# Fitting a helical minibinder to a cupin's strands and loops

How can a bundle of helices grip a surface that is partly greasy, partly charged and partly bare backbone? That is the problem posed by this site on a cupin-superfamily mannose-6-phosphate isomerase from Thiohalomonas denitrificans. Its strands carry aromatic, aliphatic and polar side chains, while the neighboring loops offer glycines and carboxylates. A binder must cover nonpolar surface while replacing the hydrogen bonds that buried polar groups would otherwise make with water.

Target sequence: MRTYTIMPENGFHVLGKSDRSEAATMVLEAGETTGGADNRHSGSDQWLYVLQGSGEATVGDASVGLTPGMLLLIEAGETHQVSASPDGPLQTLNFYAPPAY

Starting minibinder, 77 residues: MTAYERLKLFIQRLMRRMGMRAHFRRKPEPGRKFRQAFKDLGGNNDVFRKELQELYEEFPGEPLFKRFVAKIMAYLN

The predicted pose of the binder on its target:
């Protein structure tokens, strides 16, 4: 059994993984964005949970506003970009199946 | 090898795979070419994500280095 205390720090930080899944935190500073429009995880689903803050996610051609408590599934191979609001940082908890990092 | 030298080697490998030459000043910071290479990586980032996590773990006593690597990993998420 392994337990983790979620203490989000700026950037991307792997909390832990098994052969089948991986957990990480990601904090984007105000107005920051993940990589470009072709960004994707070729072999992993990504679950993204919004811990705090707000922002926007684009998955393929669809976009959604991110608010605390929201859970987003980005399936393997889907292009995506996540952005923090200019008003403050976006803090997320992320799971990958299988591990992506 | 220092944490900064290790990061520089990683960035040089990344730039070579994209057909670009990497040129660094004395201190190894992500520059415009480095950020552009990450923007151009698109849907083939998987190898670099795993290497970045290895790099993050390689120097446990280097908090500033780990902060830079964590920021790069966020760009690739």
């Amino acid at each position: 059994m392994r337990t983790y205390t979620i203490m989000p720090e700026n950037g991307f930080h792997v909390l832990g993984k098994s052969d089948r899944s991986e957990a990480a935190t990601m904090v984007l500073e105000a107005g920051e964005t993940t990589g470009g429009a072709d960004n994707r995880h070729s072999g992993s689903d990504q679950w993204l949970y919004v811990l705090q803050g707000s922002g926007e996610a684009t998955v393929g051609d669809a976009s959604v506003g991110l608010t605390p408590g929201m859970l987003l599934l980005i399936e393997a191979g889907e292009t995506h970009q996540v952005s923090a609001s200019p008003d403050g940082p976006l803090q997320t908890l992320n799971f990958y199946a299988p591990p992506a990092y | 090898m220092t944490a900064y030298e290790r990061l520089k080697l990683f960035i040089q490998r990344l730039m070579r795979r994209m057909g670009m030459r990497a040129h660094f000043r004395r201190k190894p910071e992500p520059g415009r070419k480095f950020r552009q290479a990450f923007k151009d990586l698109g849907g083939n980032n998987d190898v670099f994500r795993k290497e970045l996590q290895e790099l993050y773990e390689e120097f446990p006593g280097e908090p500033l280095f780990k902060r830079f690597v964590a920021k790069i990993m966020a760009y690739l998420n």

Every structure and outcome here comes from computational prediction, and none from a measurement of binding.

The starting binder meets the target mainly through helices 4 and 5 and its terminal Asn77. Each candidate carries substitutions made in the parent, meaning the leading design at that point, and is compared with it. Target residues are always marked as such; all others belong to the binder.

## H23F, K50F and E54K

Q: On helix 4, Lys50 rests against target Tyr101, while Glu54, like His23 on helix 2, has no lasting target contact. What do H23F, K50F and E54K do together?

A: They are predicted to boost binding, and this candidate becomes the parent. Phe50 covers target Pro99 and Ala100 as well as Tyr101. A ring plausibly suits this nonpolar patch, though the three contributions are not separated here.

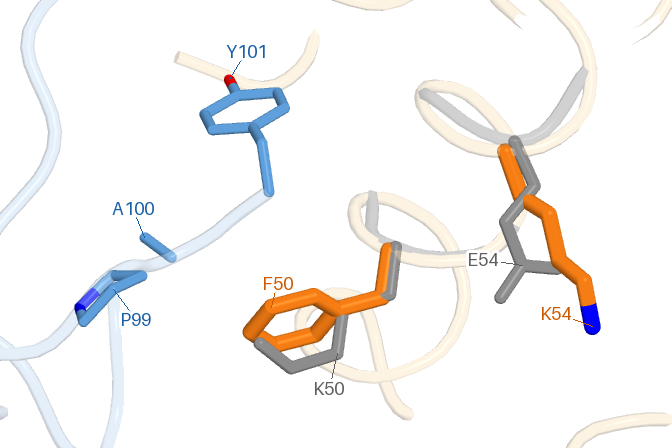
K50F and E54K with target Pro99, Ala100 and Tyr101; old side chains are gray, new ones orange and target residues blue. Dashes in these pictures mark polar contacts in a single prediction; a bond that most other predictions lack is treated as absent in the text.

## A70Y

Q: Ala70 on helix 5 touches target Gly11 and His13 and shares a backbone hydrogen bond with target Phe12. How does A70Y fare?

A: Predicted binding is reduced. Tyr70 keeps those contacts, but Tyr56 loses its hold on target His13, suggesting that the added ring disturbs its neighbors.

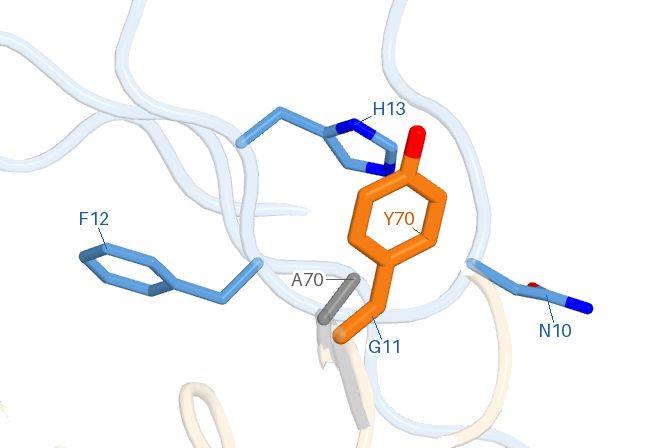
A70Y beside target Asn10, Gly11, Phe12 and His13.

## M73W and Y75T

Q: On helix 5, Met73 lies against target Phe12 and Tyr101, and Tyr75 against target Thr34 and Gly35. What follows from M73W with Y75T?

A: The predicted effect is strongly negative, and the binder cannot be placed reliably. Rigid tryptophan may not fit where methionine bends between rings, but losing Tyr75 could also be responsible.

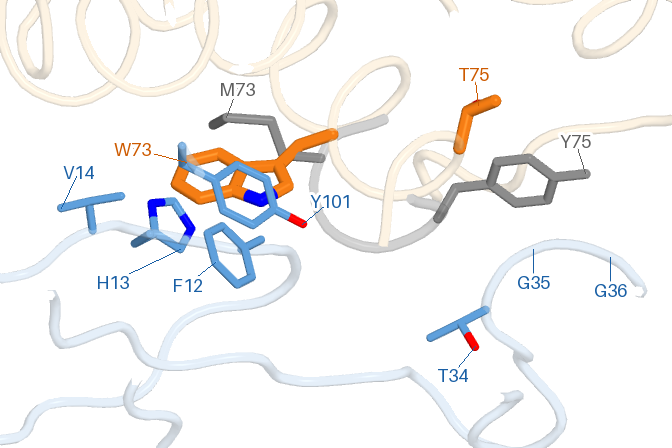
M73W and Y75T overlaid on the parent's pose, near target Phe12, Thr34, Gly35 and Tyr101.

## A3S

Q: Ala3 on helix 1 makes no consistent contact with the target. Does A3S matter?

A: Predicted binding is improved, so Ser3 is carried forward. It has no target partner either, but Arg35 now hydrogen-bonds to the backbone of target Gly35, and Lys71 to target Asn10, while Met73 and Tyr75 lose some contacts. The effect appears indirect, and these shifts do not clearly explain it.

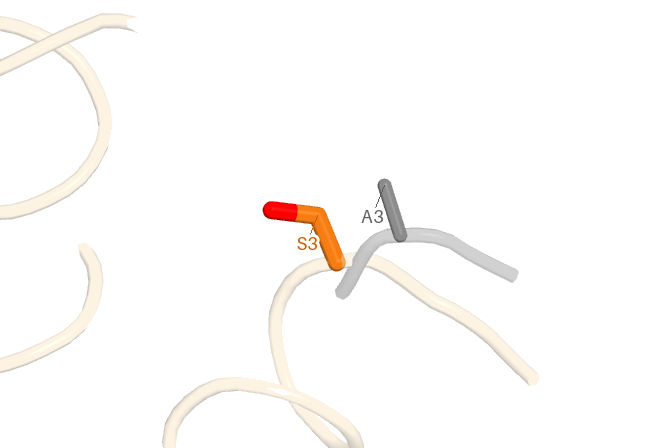
A3S, with no target residue near enough to draw.

## K39N

Q: Lys39 on helix 3 only grazes target Asp38. What happens with K39N?

A: It is predicted to diminish binding. The asparagine finds no partner, and the hydrogen bonds just gained by Arg35 and Lys71 disappear. Lysine may offer a loose electrostatic attraction to the aspartate.

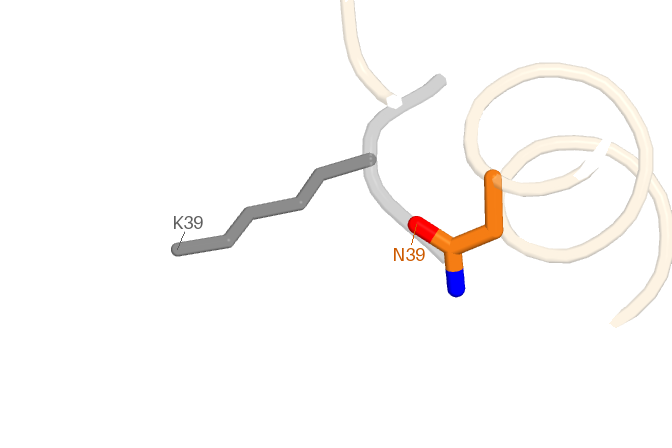
K39N, with the parent overlaid on the new pose and no target residue within drawing range.

## M73Y and A74K

Q: Met73 touches target Phe12 and Tyr101, and its neighbor Ala74 sits against target Gly11 and Phe12. What do M73Y and A74K bring?

A: Predicted binding is greatly reduced, with no dependable model of the complex. Burying a lysine charge could be costly, as could stiffening position 73.

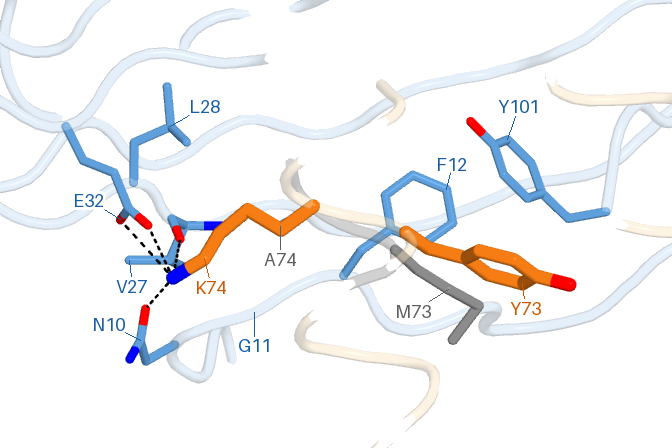
M73Y and A74K near target Gly11, Phe12, Leu28, Glu32 and Tyr101.

## L76E

Q: Leu76, at the end of helix 5, lightly brushes target Thr34, Asn39 and Tyr101. What is the effect of L76E?

A: This single substitution is predicted to diminish binding sharply. Glu76 makes only glancing contacts with target Asn39, His41 and Tyr101, and Ala74 loses its backbone hydrogen bond to target Thr34. The contacts hardly explain so large an effect; leucine may support the helix end, or the carboxylate may be poorly hydrated here.

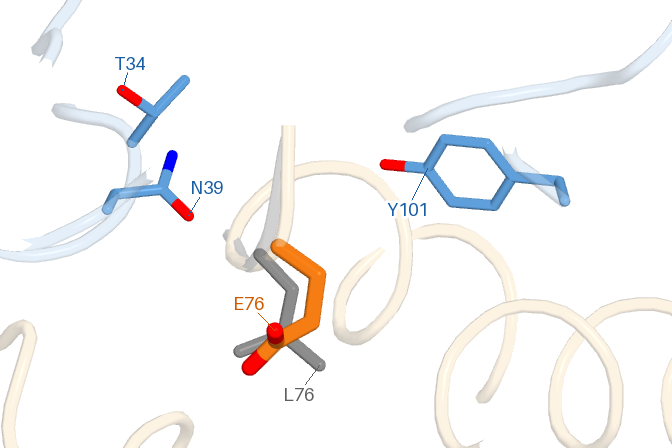
L76E with target Thr34, Asn39 and Tyr101.

## F59N, K71R and A74L

Q: Phe59 lies in a loop without a target partner. On helix 5, Lys71 bonds to target Asn10 and Glu32, and Ala74 meets target Gly11 and Phe12. How do F59N, K71R and A74L compare with the parent?

A: The predicted effect is negative. Leu74 additionally reaches target Met26 and Leu28, while Arg71 keeps the salt bridge to target Glu32 but loses target Asn10. Any of the three could be at fault, so extra contact alone guarantees nothing.

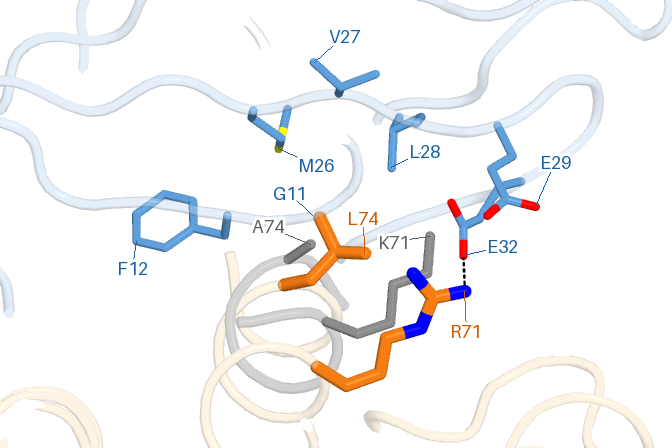
K71R and A74L near target Phe12, Met26, Leu28 and Glu32.

## D46N, A70F and M73L

Q: Asp46 on helix 4 hydrogen-bonds to the side chain and backbone of target Ser42. Ala70 adjoins target Phe12 and His13, and Met73 target Phe12 and Tyr101. What comes of D46N, A70F and M73L?

A: Predicted binding falls steeply, and the binder's placement becomes uncertain. A ring at position 70 may intrude, as inferred for A70Y, but the other substitutions cannot be excluded.

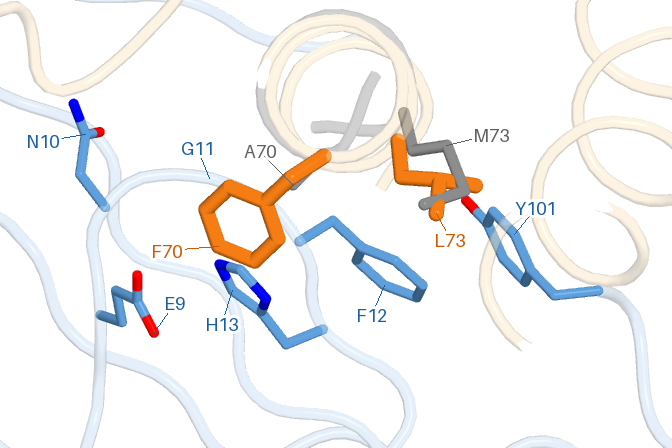
A70F and M73L overlaid on the parent's pose, near target Gly11, Phe12, His13 and Tyr101.

## R49L and L76W

Q: Arg49 on helix 4 hydrogen-bonds to target Asn39, His41 and the Arg40 backbone, and leans on target Tyr101. Leu76 skims target Thr34, Asn39 and Tyr101. What about R49L with L76W?

A: The pair is predicted to diminish binding severely, and no trustworthy arrangement emerges. Leucine cannot supply arginine's side-chain hydrogen bonds, and tryptophan may crowd the same region.

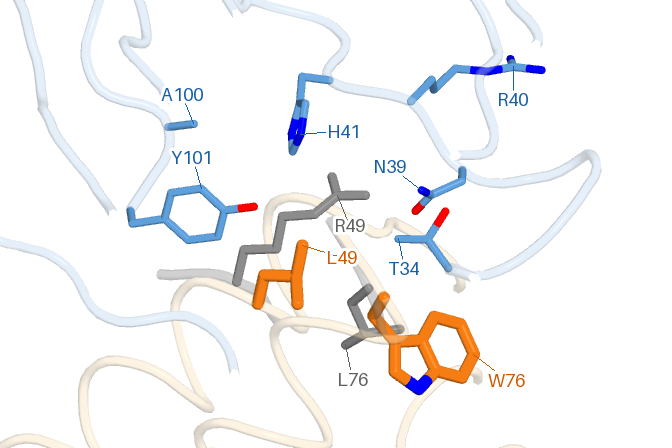
R49L and L76W near target Asn39, Arg40, His41 and Tyr101.

## K27M, Q53M and A74W

Q: Loop residue Lys27 bonds to the backbone of target Ala30, Gln53 on helix 4 touches target Val14 and Tyr101, and Ala74 meets target Gly11 and Phe12. Where do K27M, Q53M and A74W lead?

A: Predicted binding is much reduced. Met27 loses the hydrogen bond, Met53 keeps glutamine's partners, and Trp74 spreads to target Met26, Val27, Leu28 and the Glu32 to Thr34 stretch. Arg49 loses its bond to target His41, as in the A74L candidate, so bulk at position 74 may shift the binder.

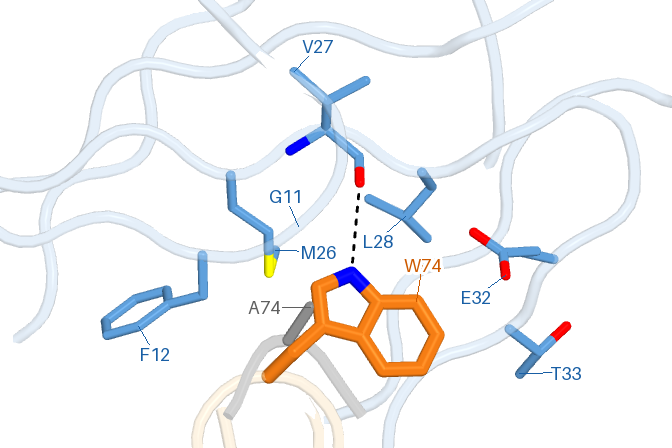
A74W among target Gly11, Phe12, Met26, Val27, Leu28, Glu32 and Thr33.

## R49Y, Y75Q and L76W

Q: Arg49 bonds to the target's Asn39 to His41 loop, which Leu76 just reaches. In this parent, Tyr75 bonds to target Glu32 and, through its backbone, to target Thr34 and Gly35. What do R49Y, Y75Q and L76W do?

A: The predicted effect is large and negative, leaving no reliable structure to inspect. Losing arginine's hydrogen bonds is one plausible cause among several.

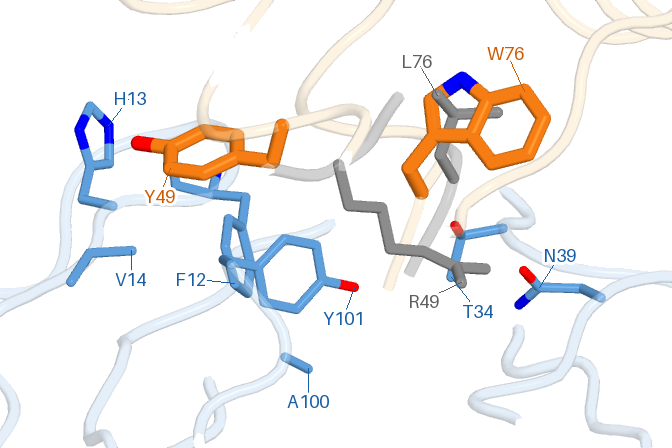
R49Y and L76W near target Phe12, Thr34, Asn39 and Tyr101.

## M20I and A70S

Q: Met20 on helix 2 has no regular target contact, while Ala70 adjoins target Phe12 and His13. How do M20I and A70S fare?

A: They are predicted to diminish binding. Ser70 retains the backbone bond to target Phe12 but touches target Gly11 instead of His13. Serine may suit this helix less well, or Ile20 may alter the binder's own packing.

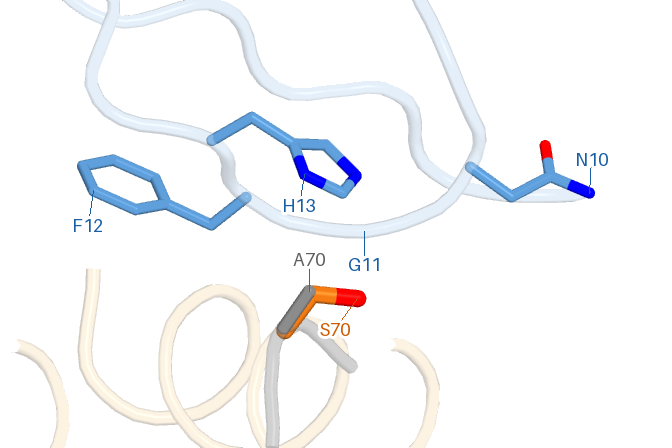
A70S beside target Asn10, Gly11, Phe12 and His13.

## D46K, Y56L and A70H

Q: Asp46 bonds to target Ser42, and both Tyr56 on helix 4 and Ala70 touch target His13. What results from D46K, Y56L and A70H?

A: Predicted binding is strongly reduced. His70 adds hydrogen bonds to target Phe12 and His13, but Lys46 and Leu56 both disengage. The new bonds apparently cannot make up for what helix 4 loses.

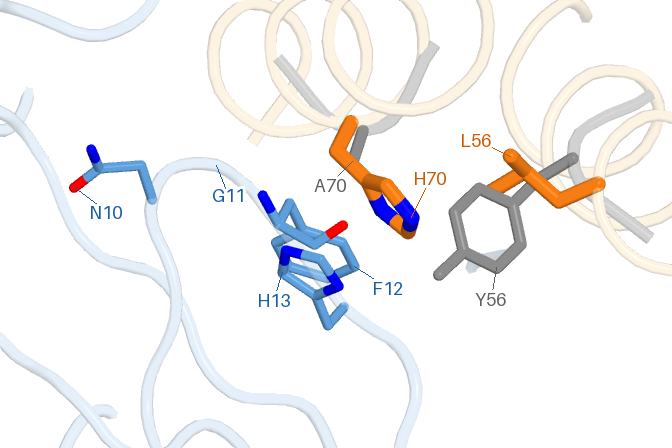
Y56L and A70H with target Asn10, Gly11, Phe12 and His13.

## Y56S

Q: Tyr56 both lies against target His13 and hydrogen-bonds to it. What does Y56S do alone?

A: Its predicted effect is strongly negative. Ser56 makes no lasting target contact. It still has a hydroxyl, but the ring is probably needed to carry that group to the histidine and to pack against it.

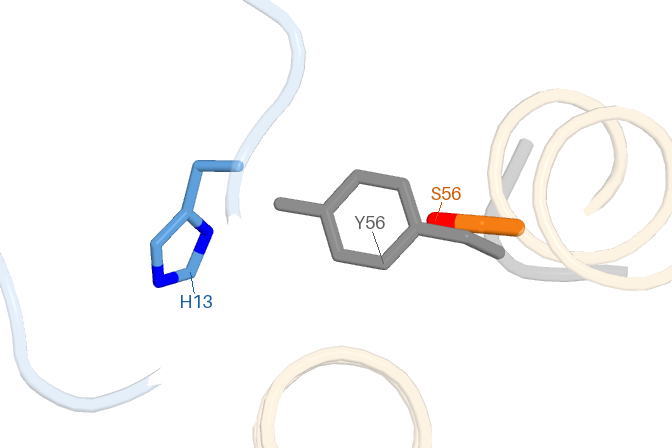
Y56S with target His13.

## F50V

Q: Phe50 spans target Pro99, Ala100 and Tyr101. How does F50V compare?

A: Predicted binding is reduced. Val50 reaches only target Tyr101, as the original lysine did. Hydrophobicity alone seems insufficient without the breadth to cover the patch.

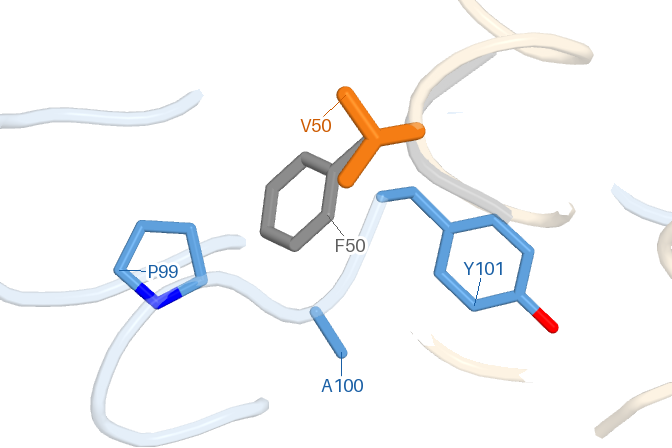
F50V with target Pro99, Ala100 and Tyr101.

## K39F, R49H and L76V

Q: Lys39 grazes target Asp38, Arg49 bonds to target Asn39, Arg40 and His41, and Leu76 brushes target Thr34, Asn39 and Tyr101. What follows from K39F, R49H and L76V?

A: The combination is predicted to diminish binding greatly. Phe39 has no partner and Val76 remains marginal. His49 still lies against target His41 and Tyr101 but makes none of arginine's hydrogen bonds, hinting that packing alone is inadequate there.

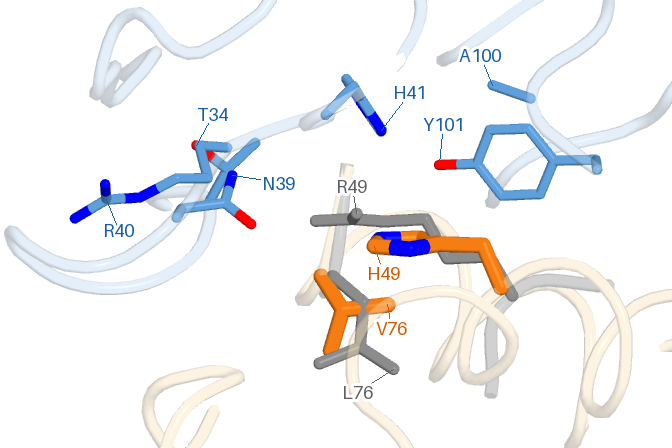
R49H and L76V near target Asn39, Arg40, His41 and Tyr101.

## L41A and K66Q

Q: Neither Leu41 on helix 3 nor Lys66 on helix 5 stays in contact with the target. What do L41A and K66Q do?

A: Predicted binding is greatly improved, and both are kept. Neither new residue engages the target, but Arg6 gains a salt bridge to target Asp38, Met73 a backbone bond to target Tyr101, and Tyr75 contact with target Thr34. Arg35 leaves target Gly35, and Ala70 leaves target His13. The helices may settle differently, though the contacts do not establish why the gain is so large.

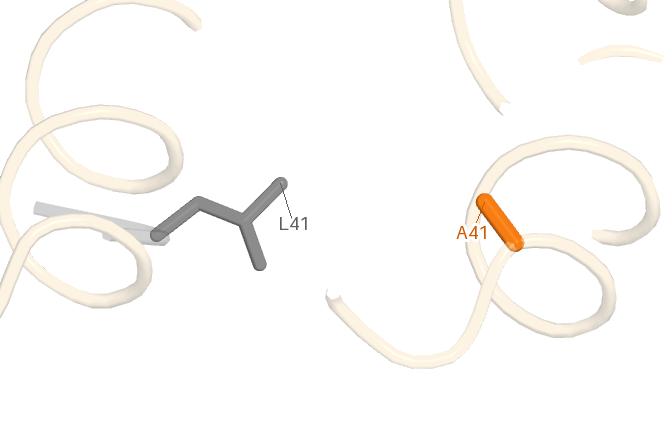
L41A, with the parent overlaid on the new pose and no target residue close enough to show.

## What this target wants from a binder

The best design overall carries A3S, H23F, L41A, K50F, E54K and K66Q. Its interface is modelled with confidence, and its predicted binding is greatly improved over the start.

Final sequence: MTSYERLKLFIQRLMRRMGMRAFFRRKPEPGRKFRQAFKDAGGNNDVFRFELQKLYEEFPGEPLFQRFVAKIMAYLN

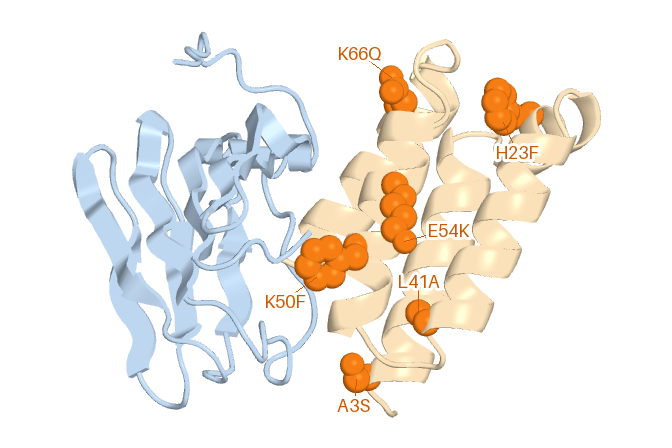
The final complex, with the target pale blue, the binder pale orange and side chains that differ from the start as orange spheres.

On helix 4, the predictions favor a broad aromatic at position 50 over target Pro99 to Tyr101, and tyrosine at 56 against target His13. Single substitutions support both. They also favor Asp46 and Arg49 as hydrogen-bonding partners for the target's Asn39 to Ser42 loop, although that evidence comes from combined substitutions.

On helix 5, the predictions favor alanine at 70, where the backbones meet, and leucine over glutamate at 76. Less directly, they point to a small Ala74, a flexible Met73 between target Phe12 and Tyr101, and Tyr75 along target Thr34 and Gly35. Lys71 pairs with target Glu29 and Glu32 in the final model. Asn77, never varied, hydrogen-bonds to target residues including His41, Gln46 and Tyr96.

Candidates that add bulk at 70 or 74, shrink the aromatics at 50 or 56, replace Arg49 or put a negative charge at 76 all have reduced predicted binding. The predictions favor preserving this interface while exploring positions outside it, where substitutions can help or harm indirectly.